User: The target is a DUF309 domain-containing protein from Verrucomicrobiota: MSKGERISQFVRELEGDEVNPSGDVATHPFYRAFFRCWNEQRYYEAHDVLEQLWLNSDTEDDNFFKGLIQAAGAFVHLQKNFEHPTHAKHSRRLRPAVKLFELAEKNLSRFGPRHHALDVLALVDVLRATREKITDSDLKVNPWSPKTAPKVELSPRKN

The starting binder is a nanobody: QVQLQESGGGLVQAGGSLRLSCAASGGTLSDYAMGWFRQAPGKEREFVAASNGSGSNTYYADSVRGRFTISRDNAKNTVYLEMNSLKPEDTAVYYCAAVDPFSGIGFREDDFEFWGQGTQVTVSS

Where does it sit?

Model: On a helical surface, mainly through CDR3. Numbering runs sequentially along each chain, without an antibody scheme. Binder Phe102 nestles among target Tyr44, His47, Gly73, Val76 and His77. Around it, binder Asp31, Asp111 and Glu113 form salt bridges with target Lys89, Lys66 and Lys99, respectively.

Every structure and outcome here reflects a computed view of the interface, not a laboratory measurement. Each round is compared with the parent, the best design so far, and only improvements carry forward.

User: Would p.Gly106Ser be a step backward for this binder?

Model: No, the prediction is more like standing still. This CDR3 glycine grazes target Trp54, and serine rests against it more fully. There seems to be room for a small side chain, but the contact brings no clear benefit, so the parent stays.

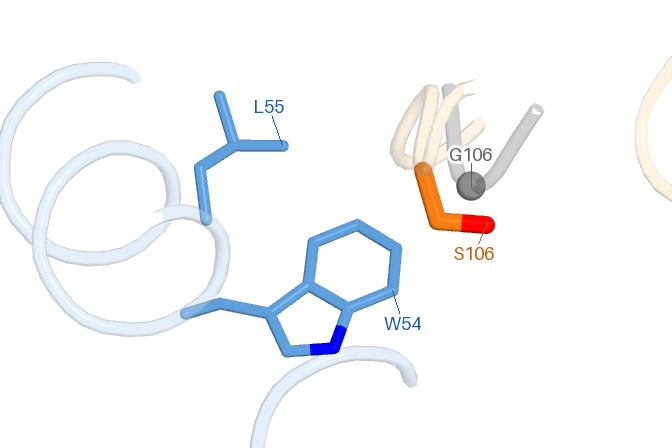
The p.Gly106Ser edit beside target Trp54 and Leu55, with the old residue gray, the new one orange and target residues blue. Each close-up shows one of several predicted models, with close polar atoms joined by dashes; only those that persist from model to model count as bonds in the text.

User: Tighter or looser binding after p.Asp100Leu?

Model: Much looser, as predicted. In the parent, this CDR3 aspartate hydrogen-bonds to target His77. Leucine's side chain cannot, but the variant has no reliable placement, so it is unclear whether the missing bond or leucine's shape is responsible.

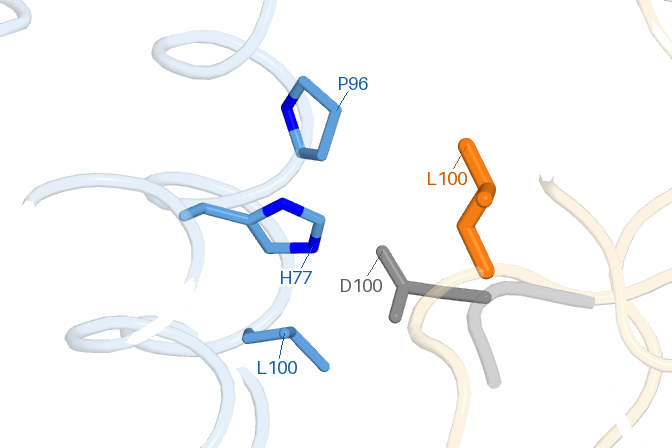
The p.Asp100Leu edit overlaid on the parent's pose, near target His77, Pro96 and Leu100.

User: Is binding preserved with p.Asp31Ala, p.Asn57Thr and p.Phe102Gln together?

Model: No, predicted binding is greatly reduced, and the pose becomes uncertain. CDR1 gives up the charge that pairs with target Lys89, CDR2 changes where it meets target Lys3, and CDR3 trades its nestled ring for a polar amide. Any of these could contribute.

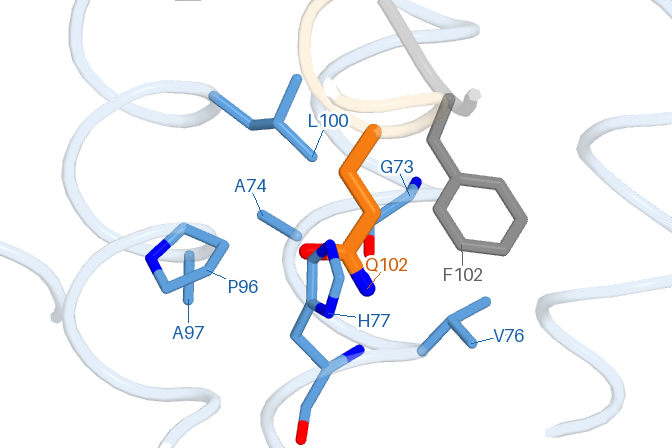
The p.Phe102Gln edit on the parent's pose, near target Gly73, Val76 and His77.

User: Would p.Glu113Gly set the binder back?

Model: Yes, modelled binding worsens sharply. Glycine removes the CDR3 salt bridge to target Lys99, and no dependable pose emerges. The charge pair probably matters, though glycine may also make the loop too flexible.

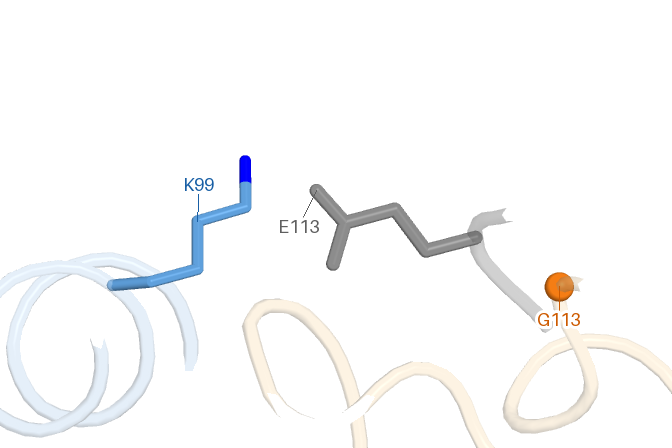
The p.Glu113Gly edit opposite target Lys99.

User: Tighter or looser with p.Phe102Tyr, p.Gly104Lys and p.Gly106His?

Model: Far looser in the prediction. Binder Gly104 lies close to target Glu51, Trp54, Lys66 and Ile69, and Gly106 also skims Trp54. Large side chains there might crowd the interface, while tyrosine adds a hydroxyl to the ring at 102. With simultaneous edits and no trustworthy pose, none can be singled out.

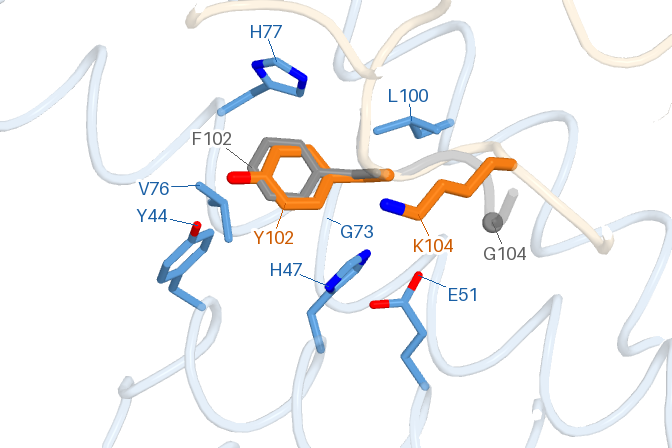
The p.Phe102Tyr and p.Gly104Lys edits among target Tyr44, His47, Glu51 and His77.

User: Is binding to the target preserved in the p.Asp100Tyr variant?

Model: Preserved and improved, by the prediction, making this the new parent. Position 100 trades its hydrogen bond to target His77 for packing against target Pro96 and Lys99. A broad ring plausibly suits proline and the hydrocarbon stretch of lysine.

The pose also shifts. Binder Pro101 and Ile105 gain backbone hydrogen bonds to target His77 and Glu51, respectively, while binder Asn57 leaves target Lys3 and binder Ser103 loses its backbone bond to target Gln70. The benefit may come from this whole rearrangement.

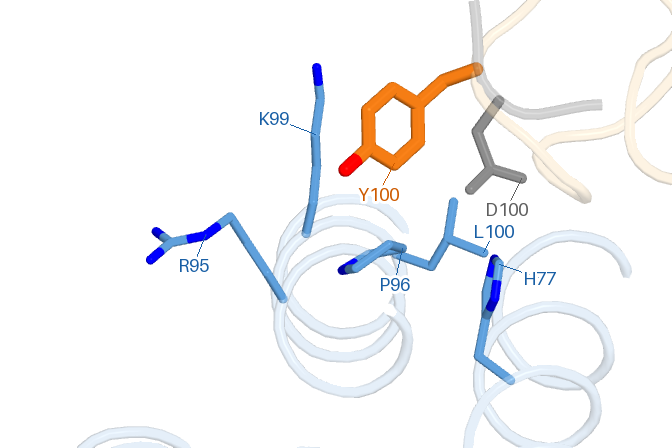
The p.Asp100Tyr edit with target His77, Pro96 and Lys99.

User: Would p.Gly53Ala be a step backward?

Model: Yes, a large one for predicted binding. This CDR2 glycine only brushes target Tyr44, yet the alanine variant cannot be placed with confidence. So light a contact does not explain the loss; perhaps the loop needs glycine's small size or backbone freedom.

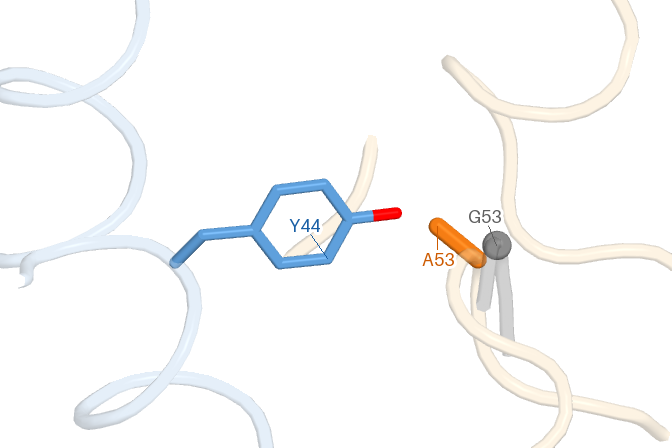
The p.Gly53Ala edit overlaid on the parent's pose beside target Tyr44.

User: Tighter or looser after p.Asn57Ser?

Model: Much looser, as modelled. In the current parent, binder Asn57 hydrogen-bonds to target Glu51 and the backbone of Asp48, and lies against Gln52 and Leu55. The serine variant has no settled pose, suggesting that polarity alone cannot replace the amide's reach and geometry.

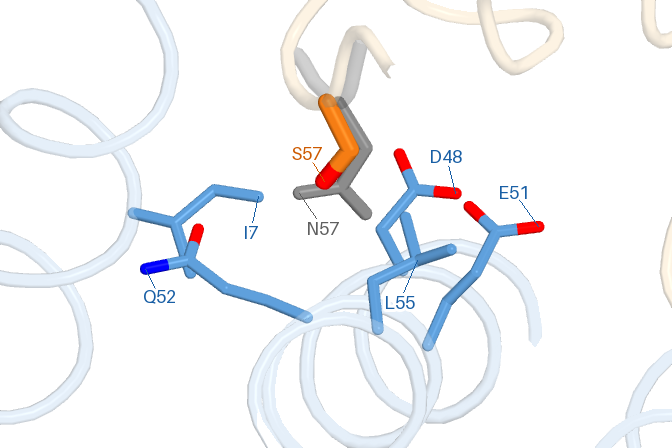
The p.Asn57Ser edit on the parent's pose, with target Asp48, Glu51, Gln52 and Leu55.

User: Does binding hold up with p.Asn57Gln, p.Ser103Asp and p.Asp111Asn?

Model: No, it is predicted to fall steeply, leaving the placement uncertain. The edits lengthen the amide at 57, put a charge where binder Ser103 hydrogen-bonds to target Gln70, and neutralize the partner of target Lys66. Each could disturb a polar contact, but their effects cannot be separated.

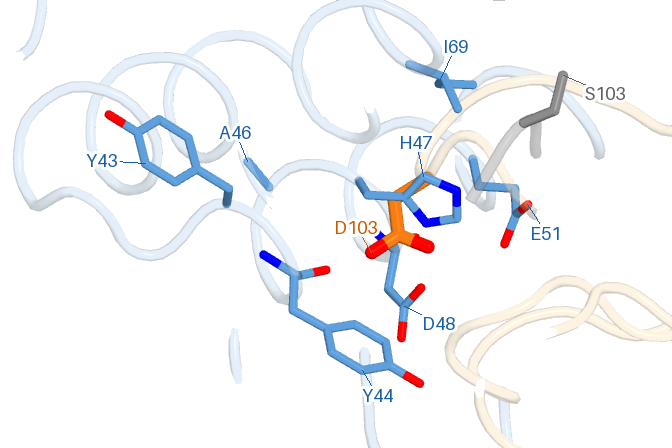
The p.Ser103Asp edit on the parent's pose, with target Tyr44, His47, Asp48 and Glu51.

User: Would p.Asn57Arg lose ground?

Model: Yes, computed binding worsens greatly. Arginine might seem a match for acidic target Asp48 and Glu51, but no convincing pose results. Together with the serine result, this suggests that asparagine's particular fit matters more in this parent than opposite charge.

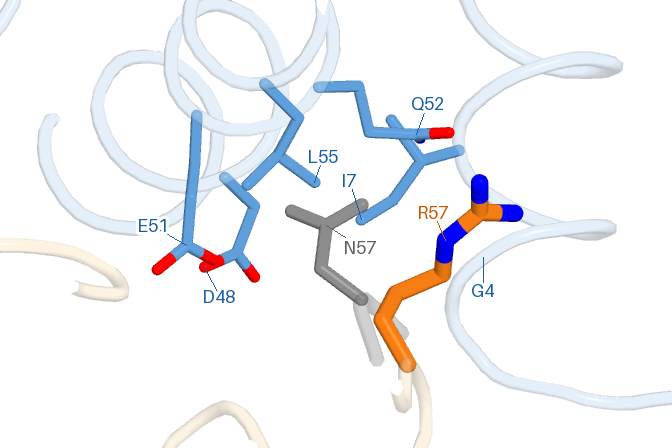
The p.Asn57Arg edit near target Asp48, Glu51, Gln52 and Leu55.

User: Tighter or looser with p.Ser30Gly, p.Pro101Leu and p.Arg108Leu?

Model: Far looser is the prediction, with no reliable pose. Binder Ser30 and Pro101 make backbone hydrogen bonds to target Tyr44 and His77 in the parent, and replacing them could alter loop shape. Removing binder Arg108 might ease repulsion from target Lys66, but any such relief fails to rescue the combination.

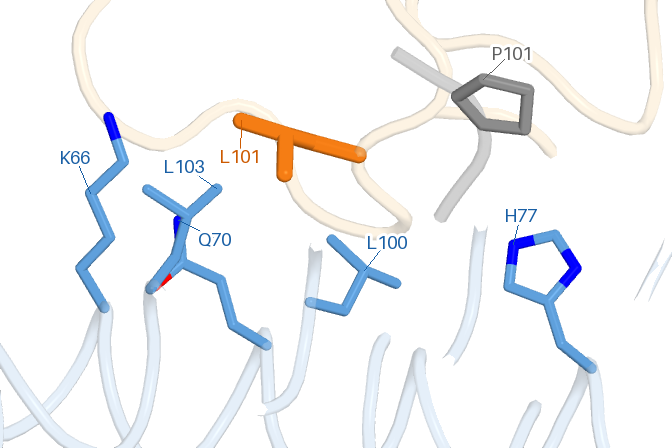
The p.Pro101Leu edit on the parent's pose, with target Gln70, His77 and Leu100.

User: Is binding preserved in the p.Ser30Ile variant?

Model: No, expected binding is much reduced, and the placement is doubtful. This CDR1 serine's link to target Tyr44 is a backbone hydrogen bond, which isoleucine could in principle keep. Its branched bulk may prevent that approach, though the contacts alone do not settle it.

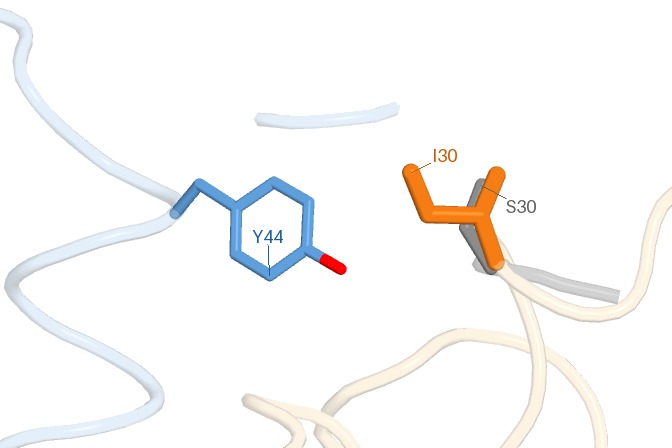
The p.Ser30Ile edit overlaid on the parent's pose next to target Tyr44.

User: Would p.Ser103Ala be a step backward?

Model: No, a predicted step forward, and it joins Tyr100 in the parent. Serine's hydrogen bond to target Gln70 gives way to backbone bonds with target Lys66 and Gln70. Binder Arg108 and Asp111 gain hydrogen bonds to target Asn107 and Gln70, respectively, and binder Asp110 gains a backbone bond to target Lys99. Dropping the hydroxyl may let CDR3 settle more snugly.

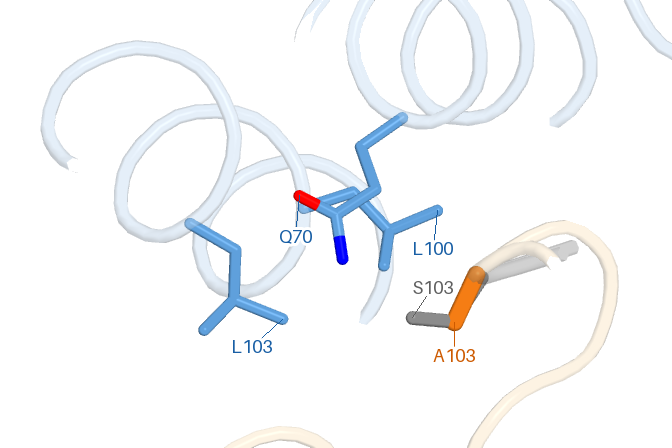
The p.Ser103Ala edit beside target Gln70, Leu100 and Leu103.

User: Tighter or looser after p.Asp31Asn, p.Phe107Leu and p.Asp110Glu?

Model: Much looser, as computed. Binder Asn31 only grazes target Lys89, where aspartate forms a salt bridge. Binder Leu107 lacks even phenylalanine's faint contact with target Lys66. Binder Glu110 keeps its charge but loses both the salt bridge to target Lys106 and the backbone bond to Lys99.

Binder residues 101 to 103 also shed contacts with target His77, Lys80 and Gln70, so the combined disturbance seems to spread along CDR3.

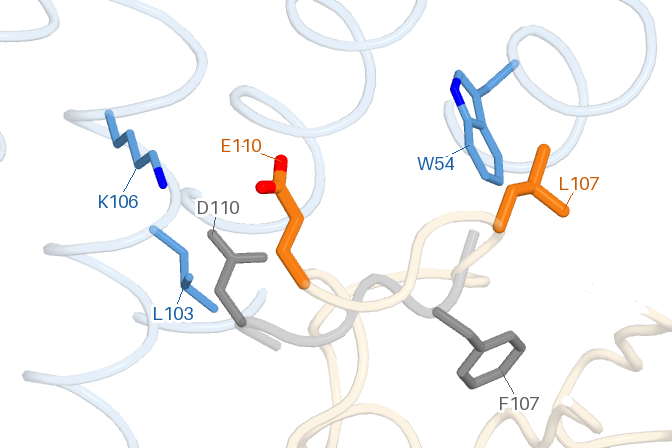
The p.Asp110Glu and p.Phe107Leu edits with target Trp54, Leu103 and Lys106.

User: Is binding preserved with p.Tyr100Asp, p.Phe102Tyr and p.Arg108Lys?

Model: Preserved and improved in the prediction, so all three carry forward. The pose shifts, and the restored binder Asp100 hydrogen-bonds to target His77 and rests against Leu100, replacing the packing on Pro96 and Lys99. Binder Tyr102 keeps phenylalanine's neighbors except target Lys80. Binder Lys108 hardly reaches target Asp62, giving up arginine's salt bridge there and its contacts with Asn63, Lys66 and Asn107.

Binder Asp111 gains packing against target Trp54, while binder Pro101 loses its contacts with target His77 and binder Ala103 its backbone bond to target Lys66. Given those losses, the contacts do not readily explain the gain, and no single edit earns the credit.

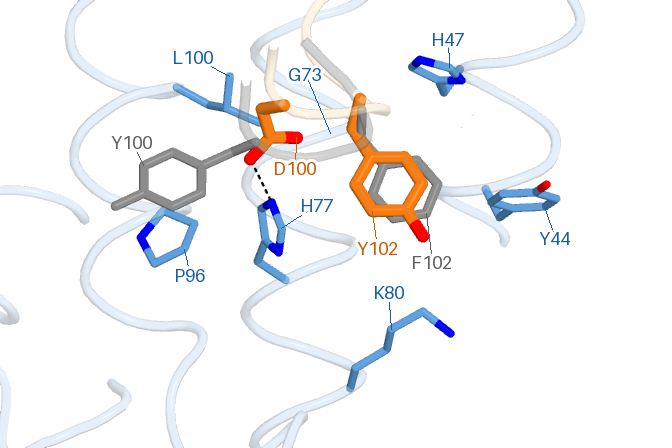
The p.Phe102Tyr and p.Tyr100Asp edits among target Tyr44, His47, His77 and Leu100.

User: Would p.Ala103Tyr set the binder back?

Model: Yes, predicted binding worsens drastically. Binder Ala103 makes a backbone hydrogen bond to target Gln70, whereas the tyrosine variant finds no dependable pose. Since serine is tolerated and alanine favored, the ring is probably too large for this spot.

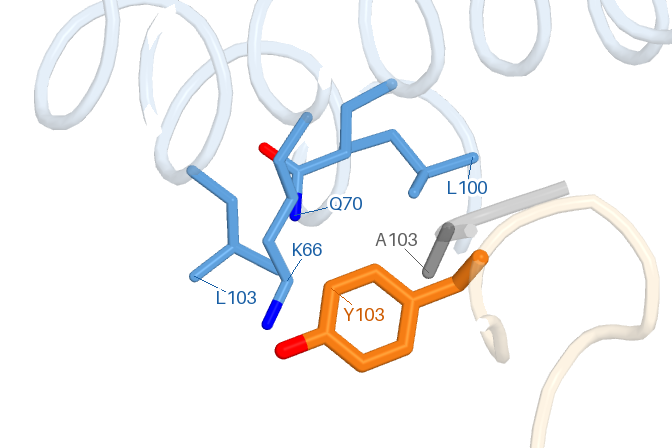
The p.Ala103Tyr edit near target Lys66, Gln70, Leu100 and Leu103.

User: Tighter or looser with p.Asp100Gln, p.Gly104Arg and p.Asp111Asn?

Model: Far looser, by the prediction, with the pose unresolved. The edits change the partner of target His77, add bulk near target Glu51 and Trp54, and remove the salt bridge to target Lys66. They also make CDR3 more positive against a lysine-rich site, which may add to the harm.

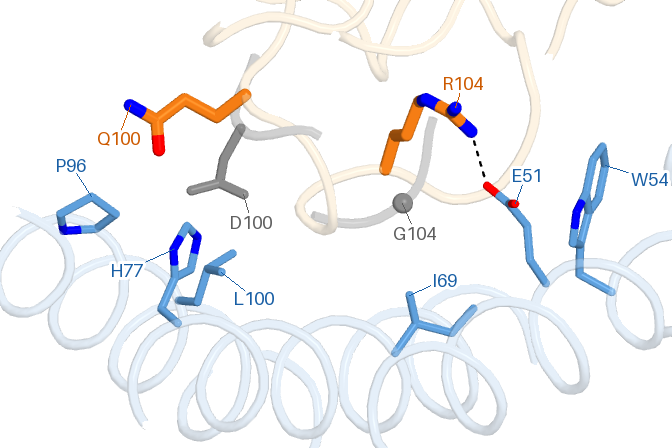
The p.Gly104Arg and p.Asp100Gln edits with target Glu51, Trp54, Ile69 and His77.

User: Is binding preserved in the p.Gly104Leu variant?

Model: No, modelled binding is greatly reduced. Binder Gly104 skims target His47, Glu51, Trp54 and Ile69, and leucine leaves no credible placement despite the hydrophobic neighbors. This isolated edit suggests a need for glycine's size or flexibility, consistent with the combinations that put lysine or arginine here.

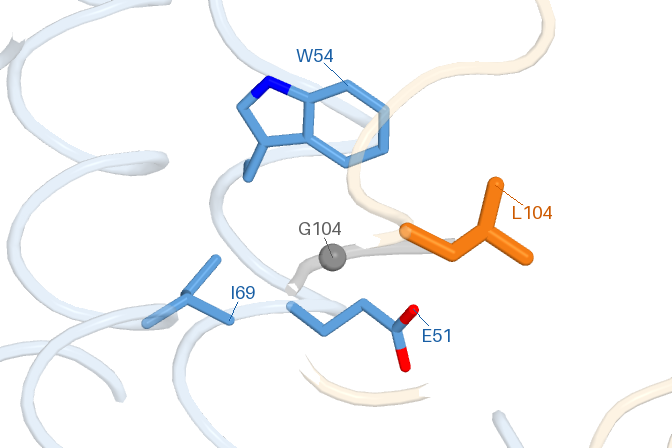
The p.Gly104Leu edit beside target Glu51, Trp54 and Ile69.

User: Which design comes out best overall?

Model: The one carrying p.Phe102Tyr, p.Ser103Ala and p.Arg108Lys, with position 100 back at its original aspartate. Its predicted binding is far better than the starting design's, and its interface is modelled with confidence.

Its sequence is: QVQLQESGGGLVQAGGSLRLSCAASGGTLSDYAMGWFRQAPGKEREFVAASNGSGSNTYYADSVRGRFTISRDNAKNTVYLEMNSLKPEDTAVYYCAAVDPYAGIGFKEDDFEFWGQGTQVTVSS

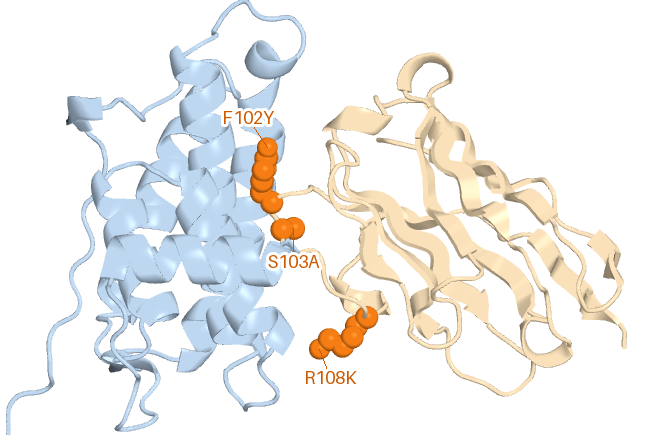
The whole final complex, with the target pale blue, the binder pale orange and side chains that differ from the start as orange spheres.

User: What does this target want from a binder?

Model: The predictions favor an aromatic ring at binder 102, set among target Tyr44, His47, Gly73, Val76 and His77, followed by small residues: alanine at 103 and glycine at 104. That compact stretch accompanies backbone hydrogen bonds from binder 103 and 105 to target Gln70 and Glu51. Binder 100 can use aspartate to bond with target His77, or tyrosine to pack against target Pro96 and Lys99 in a shifted pose.

Around that core, they favor acidic side chains at binder 31, 111 and 113, facing target Lys89, Lys66 and Lys99, although only 113 is tested alone. They also favor keeping binder Ser30, Gly53 and Asn57, at least in the Tyr100 parent. The changes they disfavor most clearly in CDR3 are leucine at 100, bulk at 103 or 104, and removing the acids that meet the target's lysines.